Biochemist: A histidine stands out at this site, in a helix just after two glutamates and a tyrosine. It belongs to our target, a SnoaL-like domain protein from Planctomycetia, and the binder is a 94-residue helical minibinder.

Target: MPPAAHVAERFAQALDHEEYHAASKLLADDCVYTCRGSTYRGPEAIIDSYRGHGDAASRDFDGIEYESRVEERADGMAVIEFVDQLTHRGKSHTFTSQQVIEVGDDGLIRRIEHVDLPGQREALETFLRECGVQG

Starting binder: DDIIKELREAKEEFVKNPSAEGLKKVFKVIKKARKRFPDSAKLLKKLKRMFRRNYRISQKGGEEDEKRAEALLLDIIDFFEKVIAYLRRQERLQ

This is the structural model for those sequences.
Amino acid sequence: MPPAAHVAERFAQALDHEEYHAASKLLADDCVYTCRGSTYRGPEAIIDSYRGHGDAASRDFDGIEYESRVEERADGMAVIEFVDQLTHRGKSHTFTSQQVIEVGDDGLIRRIEHVDLPGQREALETFLRECGVQG
Amino acid sequence: DDIIKELREAKEEFVKNPSAEGLKKVFKVIKKARKRFPDSAKLLKKLKRMFRRNYRISQKGGEEDEKRAEALLLDIIDFFEKVIAYLRRQERLQ
Repeated sequence: MPPAAHVAERFAQALDHEEYHAASKLLADDCVYTCRGSTYRGPEAIIDSYRGHGDAASRDFDGIEYESRVEERADGMAVIEFVDQLTHRGKSHTFTSQQVIEVGDDGLIRRIEHVDLPGQREALETFLRECGVQG
Repeated sequence: DDIIKELREAKEEFVKNPSAEGLKKVFKVIKKARKRFPDSAKLLKKLKRMFRRNYRISQKGGEEDEKRAEALLLDIIDFFEKVIAYLRRQERLQ
């Protein structure tokens, strides 16, 4: 049975490369994703949420590169740290967030919880205003 | 619009038989589309990147690589239809 960090790494790598069908295969049918007060249930809804954010980013920025790091927590959950590197109108910004991943006994992801890190959303909002992406 | 038709033809040809020649044709038509639809240039750039990635994976030749490339073709098809819908809306507004 693969450790939670291994499954989370495969999931994060698929998302970093926008390989959503590959990412979907790592989700349990009853997987629950919570993000900023919203809940997405099942692989289709969950992947549509990730795809929607990726498509919007592709419209909004001159460039975006994704990378991630994964660590296993003492309680057996995995934490994915997503690092988004944005460029727009000659300016660069790095946005960092985390997602806590629970992997079930079948080796599939059963729960994903998005965690915003202190100050990150505010710094991103400032960057967007300076670049004219948000009015 | 002829550019939208050219995009579909290039996509269908590449999906049917991926090749370096087919990839070059997709890139050429995407370049034309970016000029015709400047408001969609970033979406078309993403589409280009997805085709490039699919081709690179398929060239590795492993069984897992072929499965991964096949899955990515499904992602390409899904995104392609969103791009076409957006281009058709832009075309109508012009």

Structural biologist: That histidine is the target's H21, and the binder faces the site with its third and fourth helices. Every structure and binding change we discuss is a computational prediction, not an observation.

Biochemist: I'll write substitutions in the binder and call the best design so far the template. What does K82A do?

Structural biologist: K82, in helix 4, forms a salt bridge with the target's D55 but lies near the like-charged R51. The variant ranks far worse. It has no reliable docked arrangement, perhaps because this starting interface depends on that bridge.

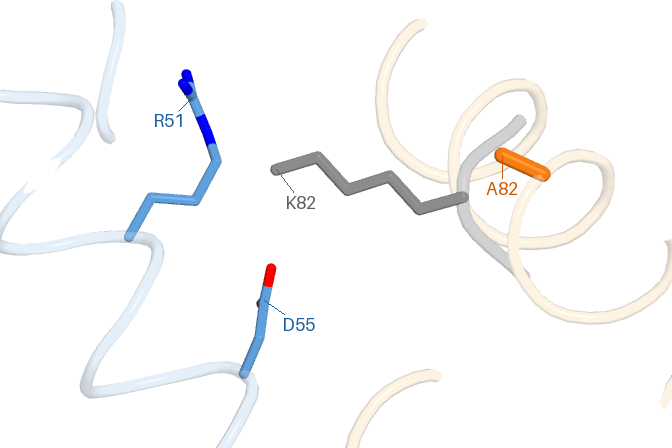
K82A laid onto the template's pose near R51 and D55, with the old side chain gray, the new one orange and target residues blue. These views use one predicted model apiece and draw its polar contacts as dashes; the discussion ignores those that don't recur across predictions.

Biochemist: And K45M, in helix 3?

Structural biologist: K45 only grazes the target's D62. Predicted affinity is essentially unchanged. Methionine makes no lasting contact, and the binder's R53 loses its bridge to the target's E19 at no evident cost.

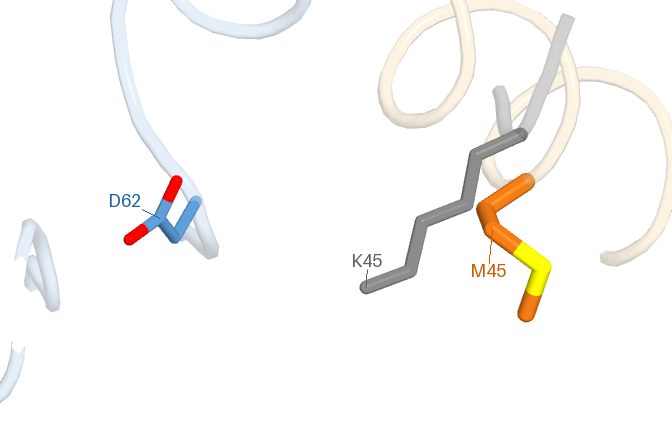
K45M beside the target's D62.

Biochemist: What about Y86D?

Structural biologist: Y86, in helix 4, has no consistent partner on the target. The variant comes out far behind in the prediction. Its placement becomes uncertain, which the contacts don't explain.

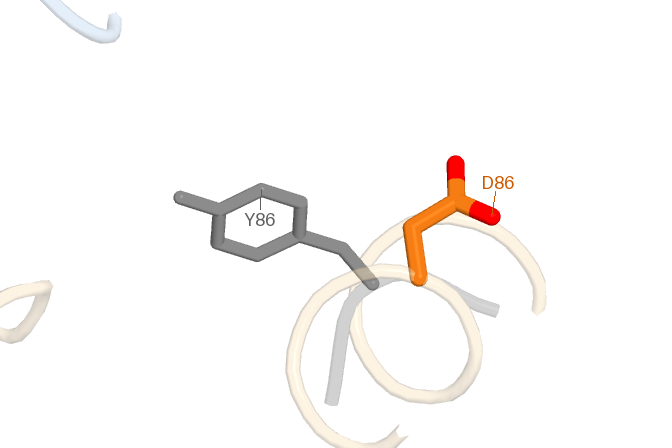
Y86D laid onto the template's pose, with no target residue close enough to draw.

Biochemist: How does L74I fare?

Structural biologist: L74 rests against the target's H21. The variant ranks about level, so the template stays. Isoleucine keeps the contact and the binder's A71 joins in, suggesting that either aliphatic shape suits the ring.

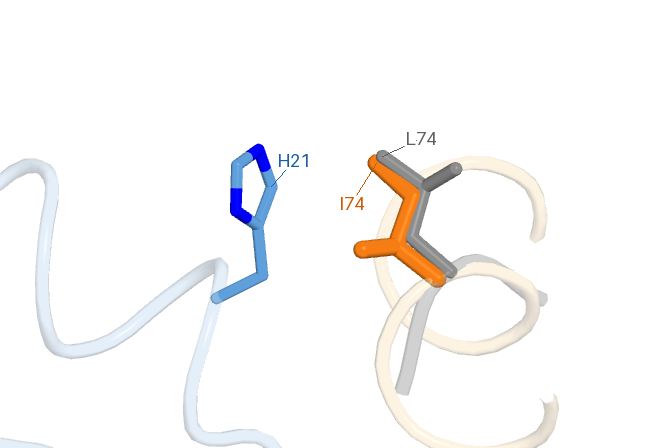
L74I beside the target's H21.

Biochemist: And K46V?

Structural biologist: K46 bridges to the target's E18 and D55 and lies against S58. Predicted affinity decreases sharply. No convincing complex emerges, probably because valine has neither the reach nor the charge for those carboxylates.

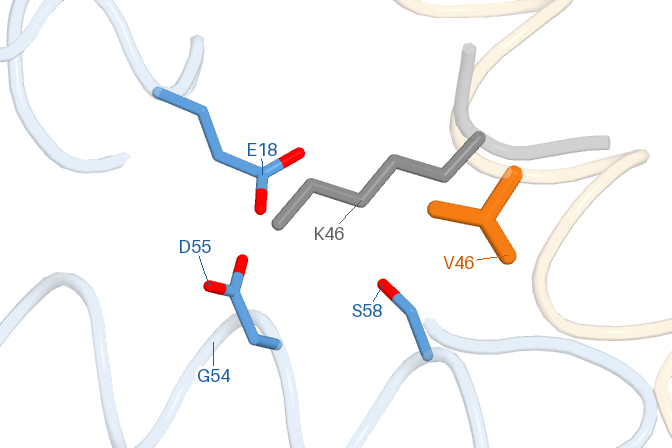
K46V laid onto the template's pose near the target's E18, G54, D55 and S58.

Biochemist: Suppose we combine R53K, N54V, K67E and A71N.

Structural biologist: R53 contacts and hydrogen-bonds to the target's H17, and bridges to E19. N54 and K67 have no regular partners, and A71 brushes H21. This variant ranks better and becomes the template, with all four substitutions.

K53 bonds to H17's backbone and keeps the E19 bridge, while V54 stays unengaged. E67 pairs with the target's K25, and N71 bonds to K25 while leaning on H21. The binder's L72 also meets E19. The added polar pairing may help, but no single substitution can take the credit.

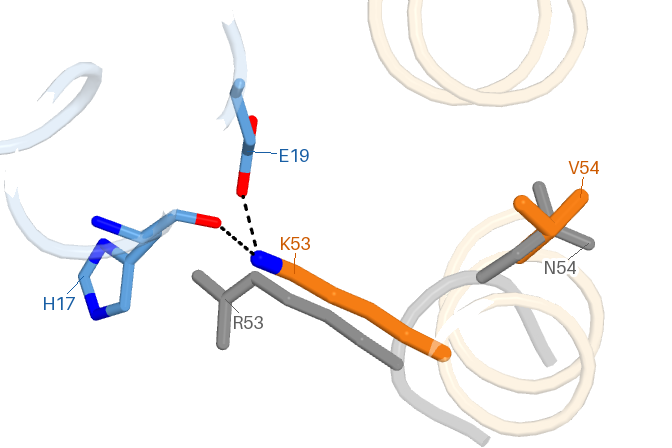
R53K and N54V with the target's H17 and E19.

Biochemist: From there, what of K46F, E67R, N71H and D75Y?

Structural biologist: K46 holds the target's E18, D55 and S58, E67 and N71 share K25, and N71 touches H21. D75 hydrogen-bonds to H21's side chain and the backbone of Y20 and H21. The variant is a far poorer predicted binder. It finds no dependable position, plausibly because so many polar pairings are disturbed together.

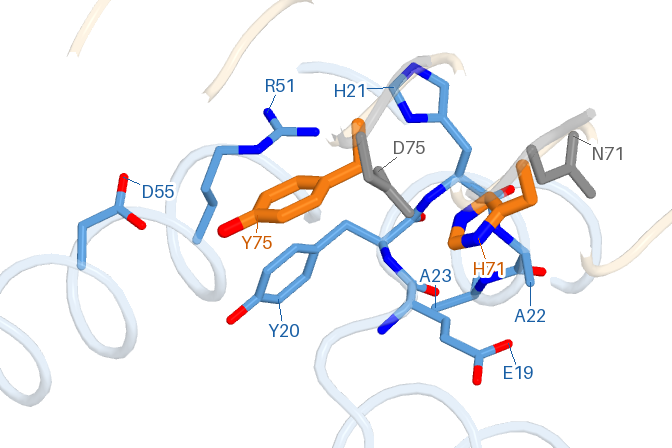
D75Y and N71H laid onto the template's pose near the target's E19, Y20, H21, A22, A23, R51 and D55.

Biochemist: And E67S alone?

Structural biologist: E67 has that salt bridge to the target's K25. Predicted affinity hardly moves, and the template keeps glutamate. Serine loses the contact while the binder's Y86 settles against R59, so the bridge appears dispensable.

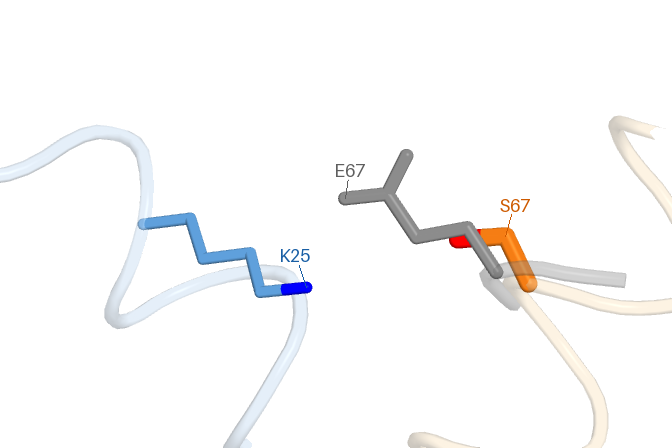
E67S with the target's K25.

Biochemist: What happens with R68V?

Structural biologist: R68 lies along the target's E19 and pairs with its charge. The variant ranks much worse. Its docking is unresolved, suggesting that E19 needs a long, positive partner here.

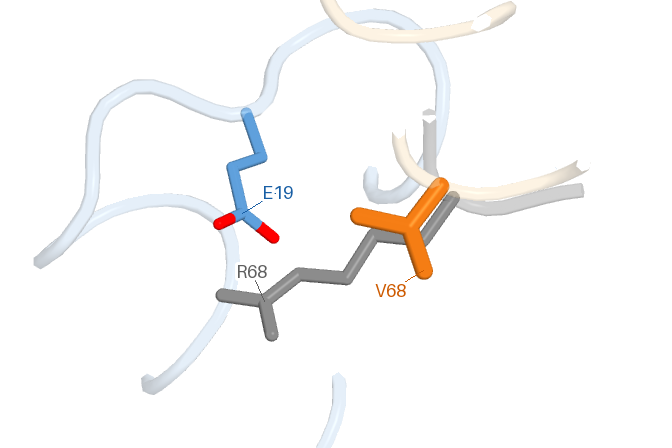
R68V near the target's E19.

Biochemist: Take K53R, L74H, D75H and F79L together.

Structural biologist: K53 engages the target's H17 and E19, L74 touches H21, D75 bonds to Y20 and H21, and F79 skims D55. Predicted affinity decreases steeply, with no trustworthy arrangement. Losing D75's hydrogen bonds is a plausible cause, though it isn't isolated.

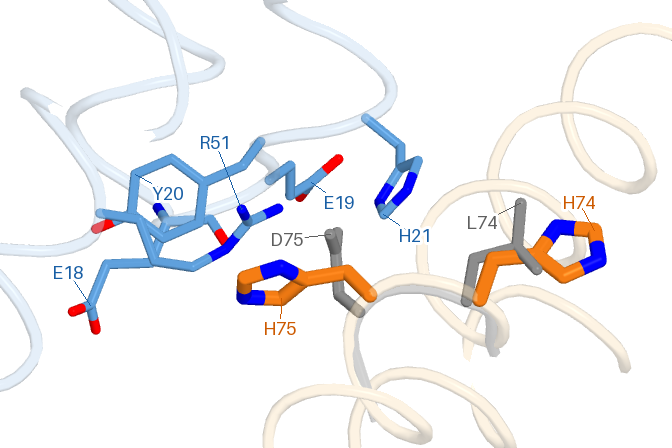
D75H and L74H laid onto the template's pose near the target's E18, E19, Y20, H21 and R51.

Biochemist: How about L74H with K82A?

Structural biologist: L74 sits against the target's H21, and K82 bridges to D55. The pair comes out ahead in the prediction, and both enter the template. H74 still meets H21, A82 scarcely reaches D55, and the binder's L43 and Y86 gain contact with S58 and R59, respectively. K82A was very costly in the starting design, so perhaps the contacts added since make its bridge expendable.

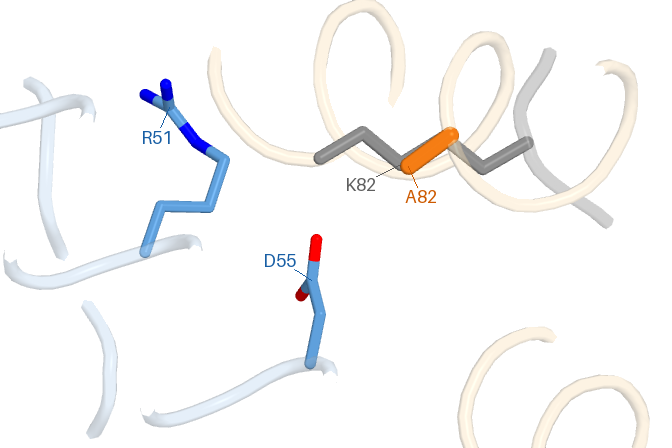
K82A with the target's R51 and D55.

Biochemist: And E9R, over in helix 1?

Structural biologist: E9 has no stable contact with the target. The ranking is much the same, and the template stands. Arginine finds no partner either, so charge here seems to matter little.

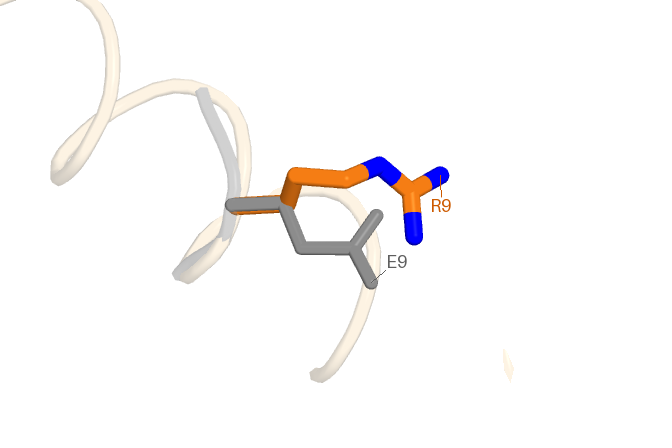
E9R, with no target residue near enough to draw.

Biochemist: What do E12D, K53R, N71D and F79L do as a set?

Structural biologist: E12 is off the interface. K53 engages the target's H17 and E19, N71 meets H21 and K25, and F79 lies against D55. The variant is predicted to bind more weakly. D12 remains unengaged and D71 gains a bridge to K25, but R53 keeps only H17 and L79 hardly reaches D55. Those losses may outweigh the gain.

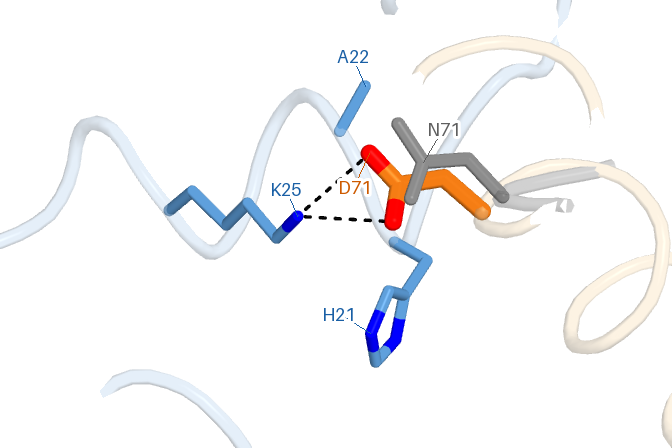
N71D with the target's H21, A22 and K25.

Biochemist: What does Y86D do in this template?

Structural biologist: Y86 now rests on the target's R59. Predicted affinity increases, and D86 is carried forward. Aspartate only brushes R59. Longer-range attraction might contribute, but the contacts don't explain why this substitution helps here and hurts so much in the starting design.

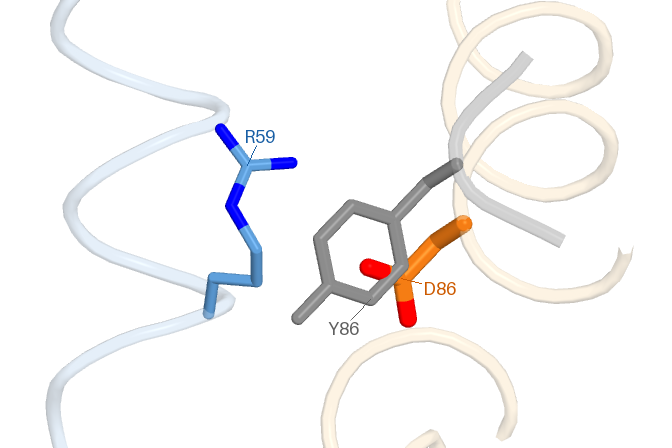
Y86D near the target's R59.

Biochemist: And K46M with F79M?

Structural biologist: K46 bridges to the target's E18 and hydrogen-bonds to S58, while F79 contacts D55. The variant falls far behind in the prediction, with no credible docking. Methionine has length but no charge, so this fits a need for positive charge at 46, although F79M may contribute.

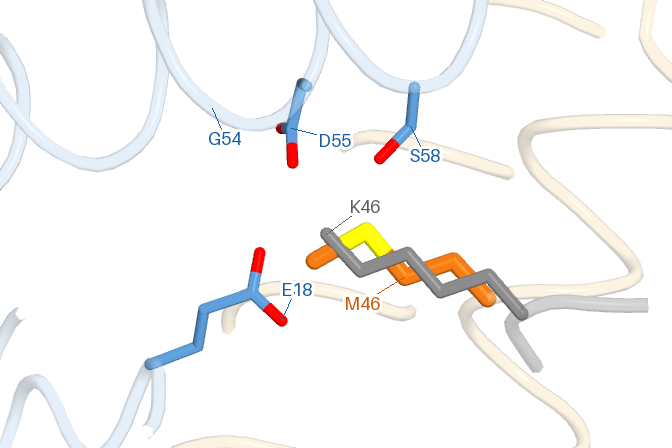
K46M near the target's E18, G54, D55 and S58.

Biochemist: What about D75G?

Structural biologist: D75 nestles against the target's E19 and Y20, bonds to the backbone of Y20 and H21, and bridges to R51. The variant is predicted to bind far more weakly, and its position is uncertain. Glycine removes the carboxylate that probably anchors this patch, and may also loosen the helix.

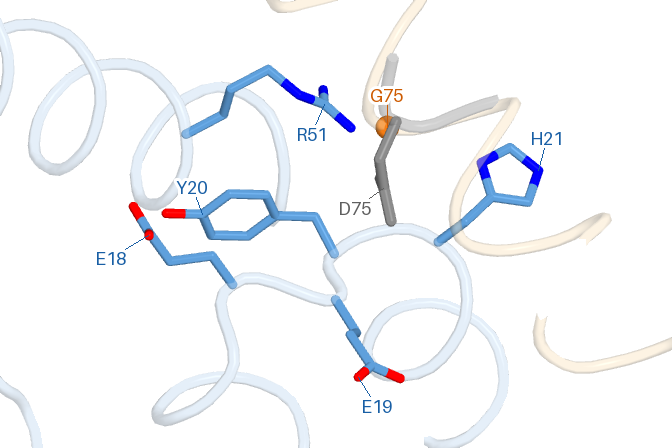
D75G laid onto the template's pose near the target's E18, E19, Y20, H21 and R51.

Biochemist: And K53R by itself?

Structural biologist: K53 bonds to the backbone of the target's H17 and bridges to E19. The variant ranks worse. Arginine keeps the backbone bond but loses the bridge. It does reach E19 in the starting design, so lysine's advantage probably reflects fit in this setting.

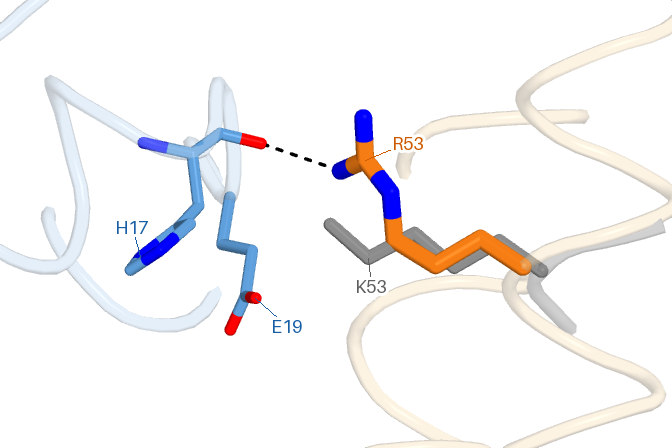
K53R with the target's H17 and E19.

Biochemist: What does H74L do?

Structural biologist: H74 lies against the target's H21. The variant is a better predicted binder and becomes the template. Leucine keeps that contact, the binder's K42 gains a bond to F61's backbone, and D75 loses its bridge to R51. An aliphatic neighbor seems to suit H21 better, hinting that the earlier paired gain owes more to K82A than to L74H.

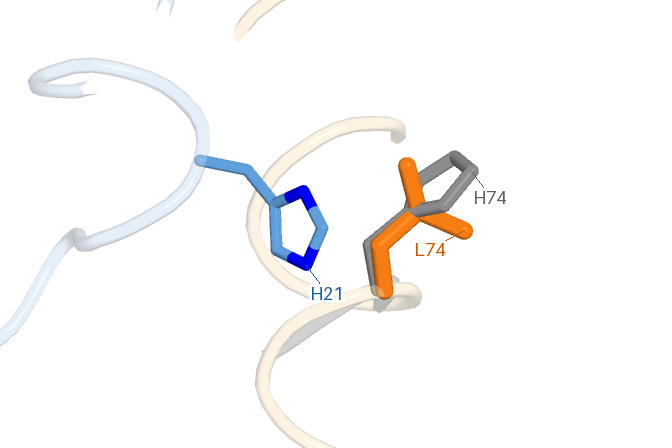
H74L beside the target's H21.

Biochemist: Which design is best overall?

Structural biologist: That last one, carrying R53K, N54V, K67E, A71N, K82A and Y86D. It ranks far better than the start, and its interface is predicted with confidence.

Final binder: DDIIKELREAKEEFVKNPSAEGLKKVFKVIKKARKRFPDSAKLLKKLKRMFRKVYRISQKGGEEDEERAENLLLDIIDFFEAVIADLRRQERLQ

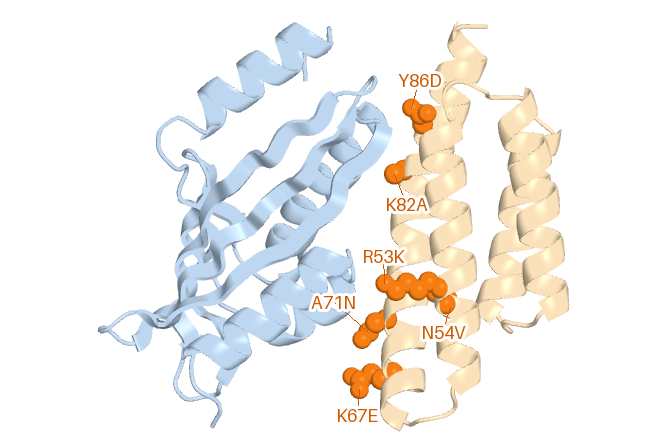
The final complex, with the target pale blue, the binder pale orange and side chains that differ from the start as orange spheres.

Biochemist: So what does this target want from a binder?

Structural biologist: The predictions favor long, positive side chains facing its acidic patch: K46 for E18, and K53 and R68 for E19. Around the target's H21, they favor aspartate at 75 to accept backbone hydrogen bonds and an aliphatic residue at 74. The binder's N71 links H21 and K25, while E67's bridge appears optional.

The final model also has the binder's K42 bonding to the backbone of R59 and F61, L43 against S58 and R59, L72 against E19, and D78 engaging H21 and R51, though none of these is varied.

Avoid uncharged replacements at 46 or 68, giving up D75, and arginine at 53 in this setting. Alanine at 82 and aspartate at 86 are favored only in the later templates, so neither should be assumed to transfer to another design.